The target is a bacterial ABM domain-containing protein: MFLVIWKFEINEKLQKEFEELYGQNGKWVKLFKNDNSYIKTELIKDISQPNIYVTIDHWKSKSIYEKFLKESKVQFEIIDQEGEGLTKSEIKIGWFETLENI

The starting binder is a nanobody, numbered sequentially along its chain: QVQLQESGGGLVQSGGSLRLSCAASRNIFSTEKTGWYRQAPGNQRELVASISSDGSTLYVDSVKGRFTISRDIAENTVYLQMNSLNPEDTAVYYCKGADREGNVVYFYWGKGTQVTVSS

A model of the two together, with the target as the first chain:
């Protein structure tokens, strides 16, 4: 399983809008679901820092995710710019693979 | 810190044109994408247009063919040429910039400039 992990600091006044955009019924998940290799997105919130969110996007493989990015560039960028309107900063934590035998 | 200042807004008749400018306090427009957003009363701020570090542009459908984003990297300035304006374009227009510090991308906003399109 391939994981894409992002961390966001959001504007406190825009929590509802951020959770709507990045949540299960939001534009990100709707875009990702168009690809059969998308699995799920987890949107999680830091308990101690209420303006800090993490997204964990689950994909079948890195190569399929890279193909999705190439094929969906315009739609991805539109949603990405909308998300940047709700956030103060962002960090790409990275790209990860799950370990099968742990 | 980065400061962004918009200018060029005002009152214009339907069918008219305006050119917005956004000046940055330092060079941030060559390395990260930037864009214009707008907010009408009672609505969320929405993307209008963006320009990537490589110069490629993106427009939302409602402005495509009427608006043009451009930049002058040497002057730390980004522009929005708005043609064929209609009353639905009435909003406060905001410039957004980004600056990367290590692994973190910080977003900066101007104070906004009012655009009012009369019928």
């Amino acid at each position: 399983m391939f994981l894409v992990i992002w961390k966001f600091e959001i504007n406190e006044k825009l929590q509802k809008e951020f959770e709507e955009l990045y949540g299960q019924n939001g534009k990100w998940v709707k875009l990702f679901k168009n690809d059969n290799s998308y699995i799920k997105t987890e949107l999680i919130k830091d308990i101690s820092q209420p303006n800090i969110y993490v997204t964990i996007d689950h994909w079948k493989s890195k190569s399929i995710y890279e193909k999705f990015l190439k094929e969906s560039k315009v739609q991805f960028e539109i949603i990405d710019q909308e998300g940047e309107g709700l956030t103060k900063s962002e960090i790409k934590i990275g790209w990860f693979e799950t370990l099968e035998n742990i | 810190q980065v400061q962004l200042q918009e200018s060029g807004g005002g009152l214009v008749q339907s069918g008219g044109s305006l050119r917005l400018s956004c000046a940055a306090s330092r060079n941030i427009f060559s390395t990260e994408k930037t864009g214009w957003y707008r907010q009408a009363p009672g609505n969320q701020r929405e993307l209008v247009a963006s320009i990537s570090s490589d110069g490629s542009t993106l427009y939302v459908d409602s402005v495509k063919g009427r608006f043009t984003i451009s930049r002058d990297i040497a002057e730390n300035t980004v522009y929005l040429q708005m043609n064929s304006l209609n009353p639905e374009d009435t909003a406060v227009y905001y410039c957004k910039g980004a600056d990367r510090e290590g692994n973190v991308v910080y977003f900066y906003w101007g104070k906004g400039t009012q655009v009012t399109v009369s019928s």

Every structure and every verdict on binding here comes from computation rather than experiment.

Do the binder edits K33->S, S50->T and Y106->W bring about stronger binding than that of the starting design? Yes, stronger binding is predicted. In CDR1, K33 forms salt bridges with the target's E77, D80 and E84, whereas the short serine only grazes E77 and Q81. In CDR2, threonine's extra methyl group turns a faint touch on the target's Q81 into real packing, and in CDR3, tryptophan lies against the target's S89 as tyrosine did. Better packing may outweigh the lost salt bridges, but no single edit can take the credit. This design becomes the reference, our best so far and the base for the next step.

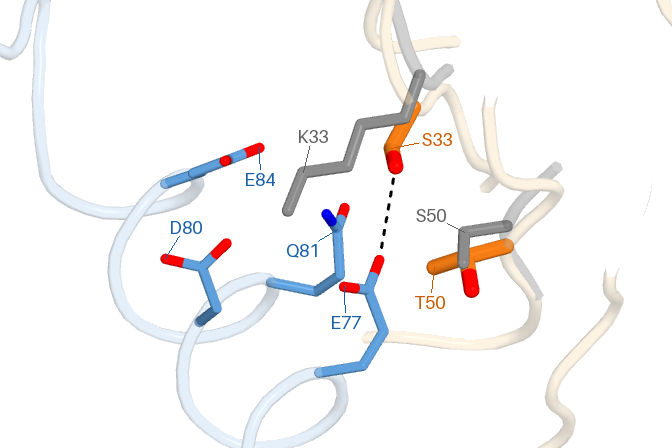
K33->S and S50->T beside the target's E77, D80, Q81 and E84, with old side chains gray, new ones orange and target residues blue. Dashes in these pictures mark polar contacts in a single prediction; the text counts only contacts that most of the models share.

Do V105->L and F107->V, both in CDR3, cost us anything in binding to the target? Yes, the model has binding fall. Both positions keep their backbone hydrogen bonds, 105 with the target's E90 and 107 with its K88, and leucine adds packing against E90. But the F107 ring spans the target's E84, T87, K88, S89 and E90, and valine no longer reaches S89 or E90. That smaller footprint is the likely cost, and the reference stands.

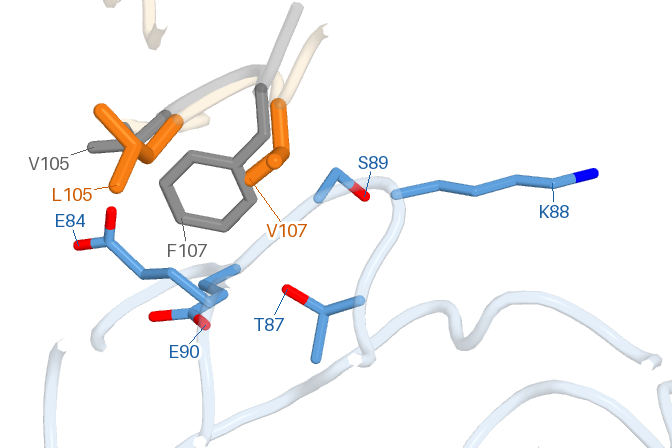
F107->V and V105->L with the target's E84, T87, K88, S89 and E90.

Consider S33->R with S52->D. Does the pair raise, lower or preserve binding? It lowers predicted binding. Arginine makes salt bridges with the target's D80 and E84 and rests against Q81, while CDR2 position 52 goes from brushing the target's E77 to having no steady contact. Nearby, the binder's T50 gains a hydrogen bond to Q81, but its Y37 and K96 lose theirs to that side chain, and its L58 leaves E77. These losses may outweigh the salt bridges, so we keep neither edit.

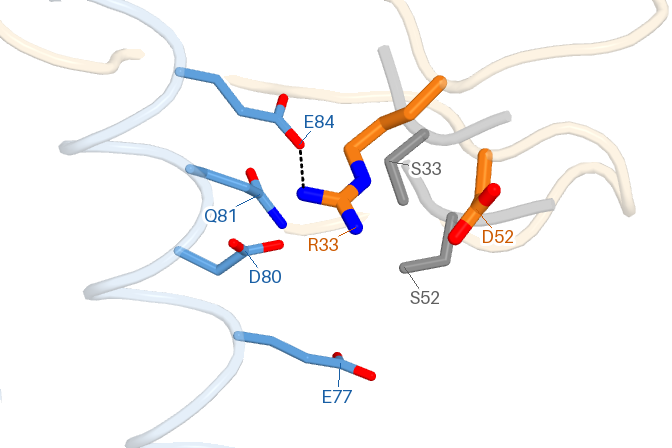
S33->R and S52->D near the target's E77, D80, Q81 and E84.

Would you say K96->N with V105->W hurts or helps? It hurts, by the computed account. K96, at the base of CDR3, offers a hydrogen bond to the target's Q81 and a salt bridge to E84; the shorter, neutral asparagine hardly reaches E84. Tryptophan keeps the backbone bond to the target's E90 and meets its W6, and the binder's N103 gains packing and a backbone bond with the target's K92. Those gains apparently cannot replace the lysine, and the reference is unchanged.

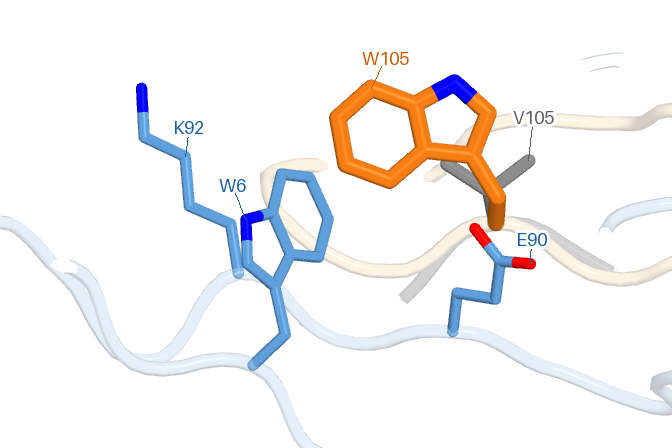
V105->W with the target's W6, E90 and K92.

Do S33->N, L58->P and V105->P give stronger binding than the reference? No, predicted binding weakens sharply, and the binder cannot be placed reliably, so we have no new contacts to read. In the reference, S33 contributes little, L58 in CDR2 lies against the target's helical V74, E77 and I78, and V105 bonds backbone to backbone with its E90. Proline has no amide hydrogen to donate and restricts the backbone, so either proline could be disruptive. We drop all three.

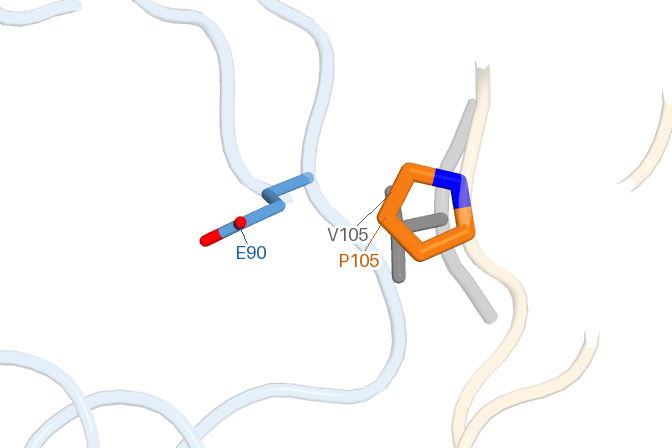
V105->P laid onto the reference pose, next to the target's E90.

Is any binding lost with S33->R and T50->S? No, the design is predicted to gain. Arginine again replaces serine's faint contacts with salt bridges to the target's D80 and E84 and packing against Q81. Position 50 trades packing on Q81 for a hydrogen bond to it, while the binder's Y37 and K96 give up theirs to that side chain. Arginine was part of a losing design beside T50 and D52, so its value seems to depend on its neighbors; perhaps serine leaves it more room. This is the new reference.

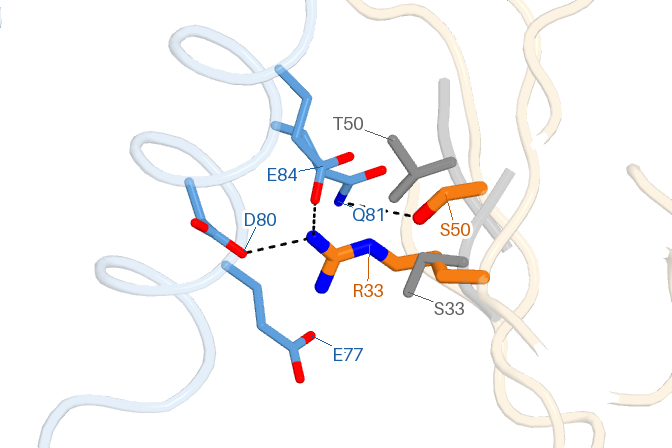
S33->R and T50->S among the target's E77, D80, Q81 and E84.

Now take S52->D with N103->V. Does binding rise, fall or hold? In the prediction, it rises. N103 in CDR3 only skims the target's E90, I91 and K92, whereas valine settles against I91, a natural hydrophobic partner. The binder's F107 also gains packing against the target's K88. S52 had no steady contact, and aspartate puts a negative charge near the target's negative E77, which should be unfavorable. Valine is thus the likelier source of the gain, though it is not tested alone. Both edits enter the reference.

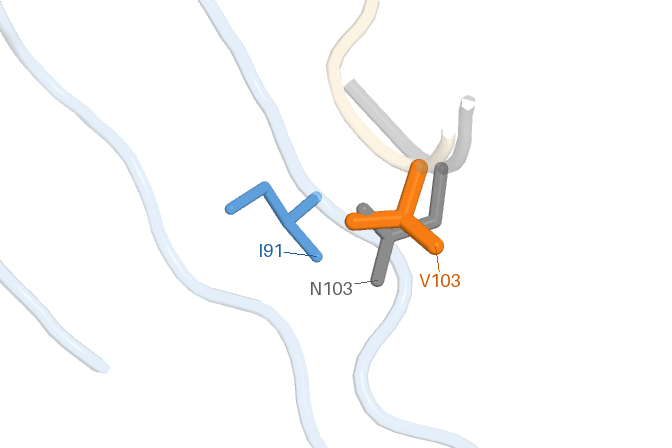
N103->V beside the target's I91.

Do L58->K, V103->N and W106->E hurt or help? They hurt predicted binding badly, and no trustworthy pose emerges. In the reference, L58 contacts the target's E77 and I78, V103 its I91, and W106 its S89. Each of these greasy or aromatic side chains becomes polar or charged, and the glutamate brings negative charge toward an already acidic site. Any of that could be responsible, and none of it is kept.

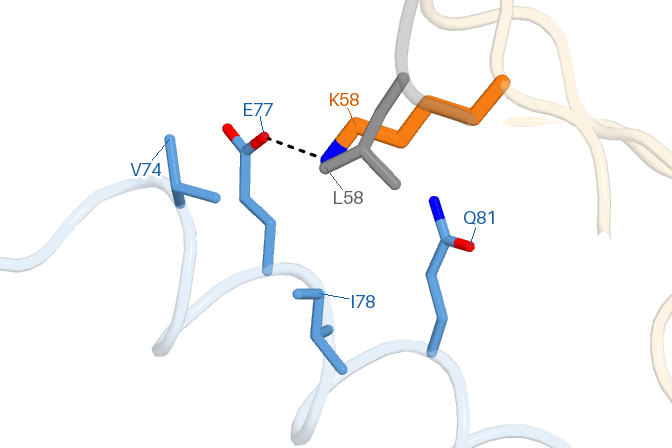
L58->K with the target's V74, E77, I78 and Q81.

Can S50->T with F107->P bring stronger binding than the reference? No, computed binding is far weaker, with no dependable placement. S50 was hydrogen-bonded to the target's Q81, and F107 both covered the stretch from E84 to E90 and bonded to the backbone of K88. Proline removes the aromatic ring and the backbone's hydrogen donor together, making it the main suspect, though threonine may contribute. The reference stays.

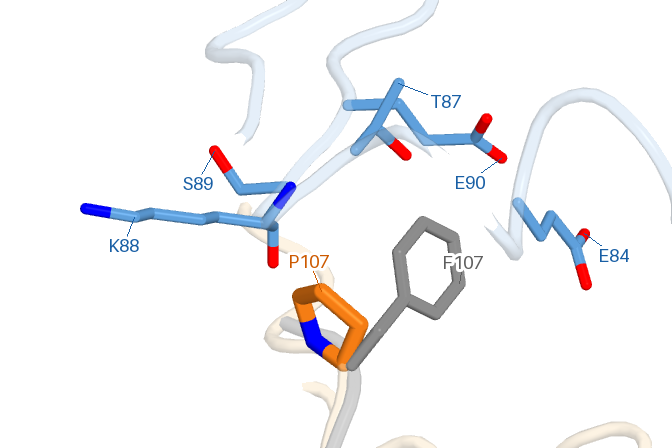
F107->P placed on the reference pose, with the target's E84, T87, K88, S89 and E90.

Do R33->K, L58->F and V104->L cost us anything? Yes, a great deal of predicted binding is lost, and the model finds no convincing complex. These edits look conservative, but lysine lacks the broad, flat charged group with which R33 engages the target's D80 and E84. The other two enlarge side chains that sit against the target, L58 at E77 and I78, and CDR3's V104 at I91. Shape may matter as much as chemical class, although we cannot assign blame. We return to the reference.

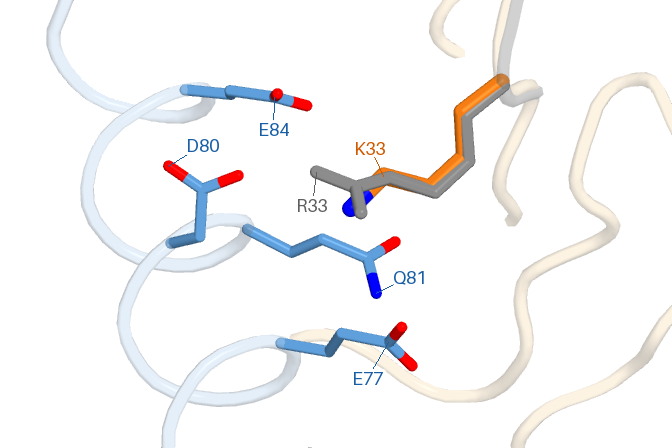
R33->K overlaid on the reference pose, near the target's E77, D80, Q81 and E84.

Consider L58->Y with V105->T. Is binding raised, lowered or preserved? The computation lowers it steeply. Tyrosine keeps leucine's contact with the target's I78 but loses E77. Threonine, close to valine in shape but more polar, retains the backbone bond to the target's E90. A ring may fit the helix less well than leucine, but such modest contact changes do not explain so large a drop. Neither edit goes forward.

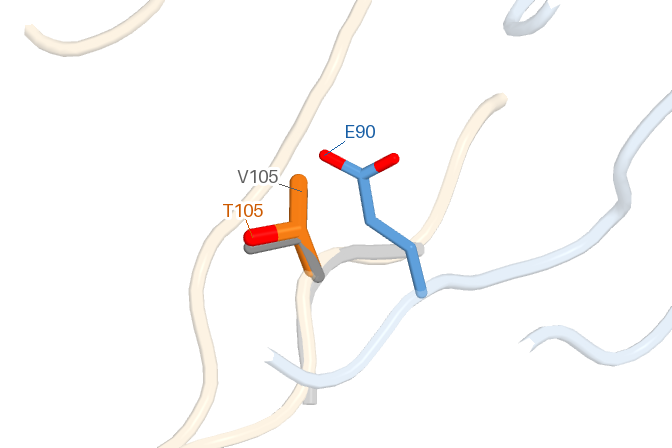
V105->T next to the target's E90.

Would R33->S, V104->N and F107->Q hurt the binder or help it? They are expected to hurt it severely, and its position on the target becomes uncertain. Serine cannot make arginine's salt bridges to the target's D80 and E84, asparagine is a polar substitute for the valine against I91, and glutamine replaces the ring lying across E84 to E90. Since an earlier reference carried S33, the two polar CDR3 edits seem the likelier cause. The reference holds.

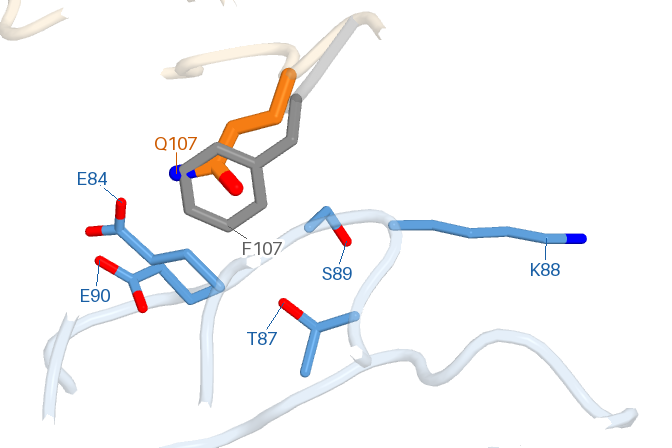
F107->Q superimposed on the reference pose, with the target's E84, T87, K88, S89 and E90.

Do V104->W and F107->H make for stronger binding than the reference? No, modelled binding is much weaker. Tryptophan extends valine's contact with the target's I91 to K7, S89 and E90. Histidine keeps the backbone bond to K88 and adds hydrogen bonds to the target's T87 side chain and the backbones of E84 and T87, while losing phenylalanine's packing against T87 and S89. The contacts alone do not account for this result; burying a polar ring may cost more than its bonds repay. We discard both edits.

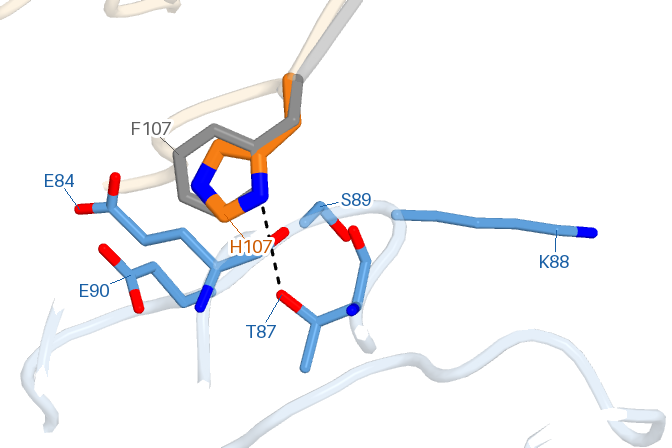
F107->H among the target's E84, T87, K88, S89 and E90.

Is there a price in binding for S50->T with L58->V? Yes, the predicted loss is large. Threonine keeps serine's hydrogen bond to the target's Q81 and adds packing there. The shorter valine also rests against Q81, giving up leucine's contacts with E77 and I78. Losing that hold on the helix is a plausible cause, though every design pairing T50 with R33 has also fared poorly. The reference remains.

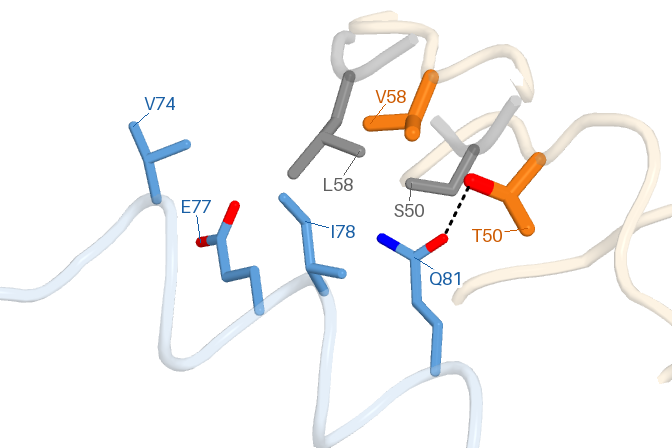
L58->V and S50->T with the target's V74, E77, I78 and Q81.

What about L58->F with F107->L: does it raise, lower or preserve binding? It lowers computed binding greatly. Like tyrosine, phenylalanine at 58 touches the target's I78 but not E77. Leucine at 107 preserves the backbone bond to K88 and most of the packing, yet misses S89, as valine and histidine did. Both positions stay hydrophobic, which suggests that their particular shapes matter. Neither edit is adopted.

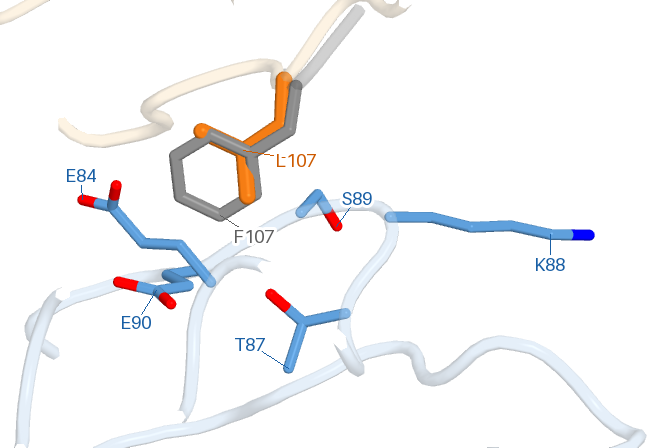
F107->L against the target's E84, T87, K88, S89 and E90.

Do you expect R33->K with W106->E to hurt or help? It hurts heavily in the prediction, leaving no reliable pose. R33 was paired with the target's D80 and E84, and W106 lay against its S89. Lysine made those salt bridges in the starting design, so suspicion falls more on glutamate, which swaps an aromatic surface for a negative charge near the target's acidic residues. Both designs carrying E106 lose their pose, though neither isolates it. We stay with the reference.

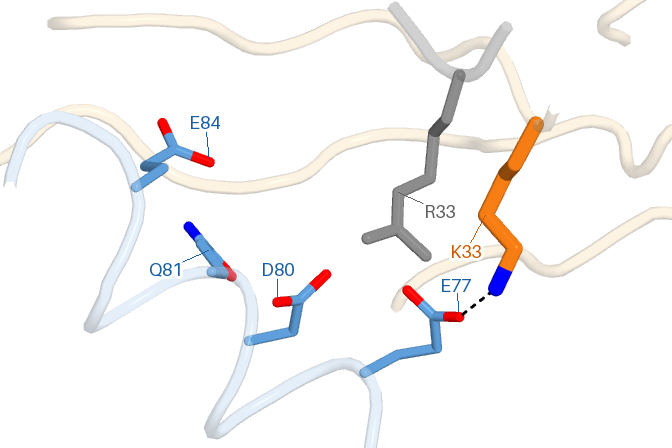
R33->K beside the target's E77, D80, Q81 and E84.

Do R33->I and L58->F bring about stronger binding than the reference? No, predicted binding falls a long way, and the model cannot settle on a complex. Isoleucine has no charge to offer arginine's partners, the target's D80 and E84, and phenylalanine again displaces the leucine that meets E77 and I78. An earlier F58 design with R33 still had a pose, so a greasy residue facing those acids may add to the trouble. The edits are set aside.

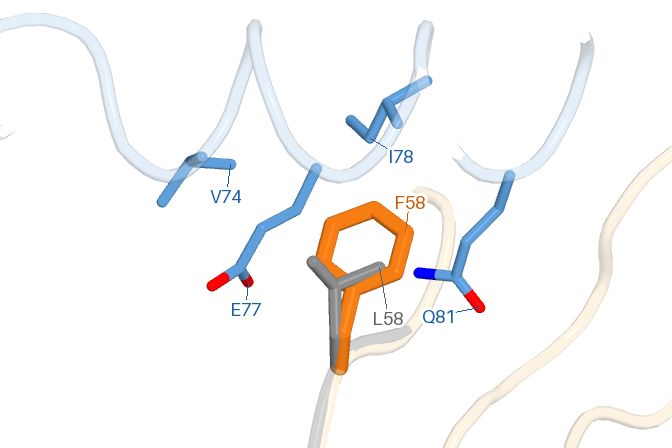
L58->F laid onto the reference pose, with the target's V74, E77, I78 and Q81.

The best design overall is the reference from the seventh step, which differs from the start by K33->R, S52->D, N103->V and Y106->W. It is predicted to bind far better than the start, with a confidently modelled interface.

Its sequence is: QVQLQESGGGLVQSGGSLRLSCAASRNIFSTERTGWYRQAPGNQRELVASIDSDGSTLYVDSVKGRFTISRDIAENTVYLQMNSLNPEDTAVYYCKGADREGVVVWFYWGKGTQVTVSS

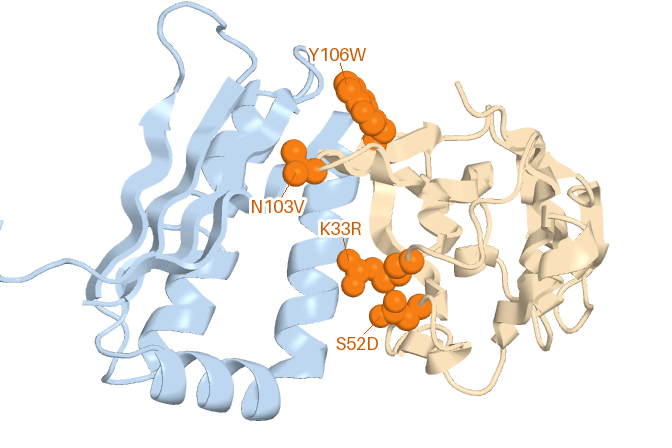
The whole final complex, with the target pale blue, the binder pale orange and the side chains that differ from the start as orange spheres.

So what does this target want from a binder? Along its acidic helix, the predictions favor positive charge: the binder's R33 facing D80 and E84, and its K96 facing E84. Around the target's Q81 they favor a small hydrogen-bonding S50 when R33 is present, with framework Y37 and L47 packed alongside. At 58 they favor leucine, against the target's E77 and I78. The binder's D52 is tolerated, with no evidence that it helps.

Along the target's strand, the predictions favor a CDR3 that bonds backbone to backbone, through V105 to E90 and F107 to K88. They also favor valines at 103 and 104 against the target's I91, an aromatic W106 against S89, and phenylalanine's full ring at 107, with framework W109 resting on the target's G85. With the caution that edits always came in groups, they argue against proline at 58, 105 or 107, glutamate at 106, removing the charge at 96, and polar or differently shaped replacements for L58, V104 and F107.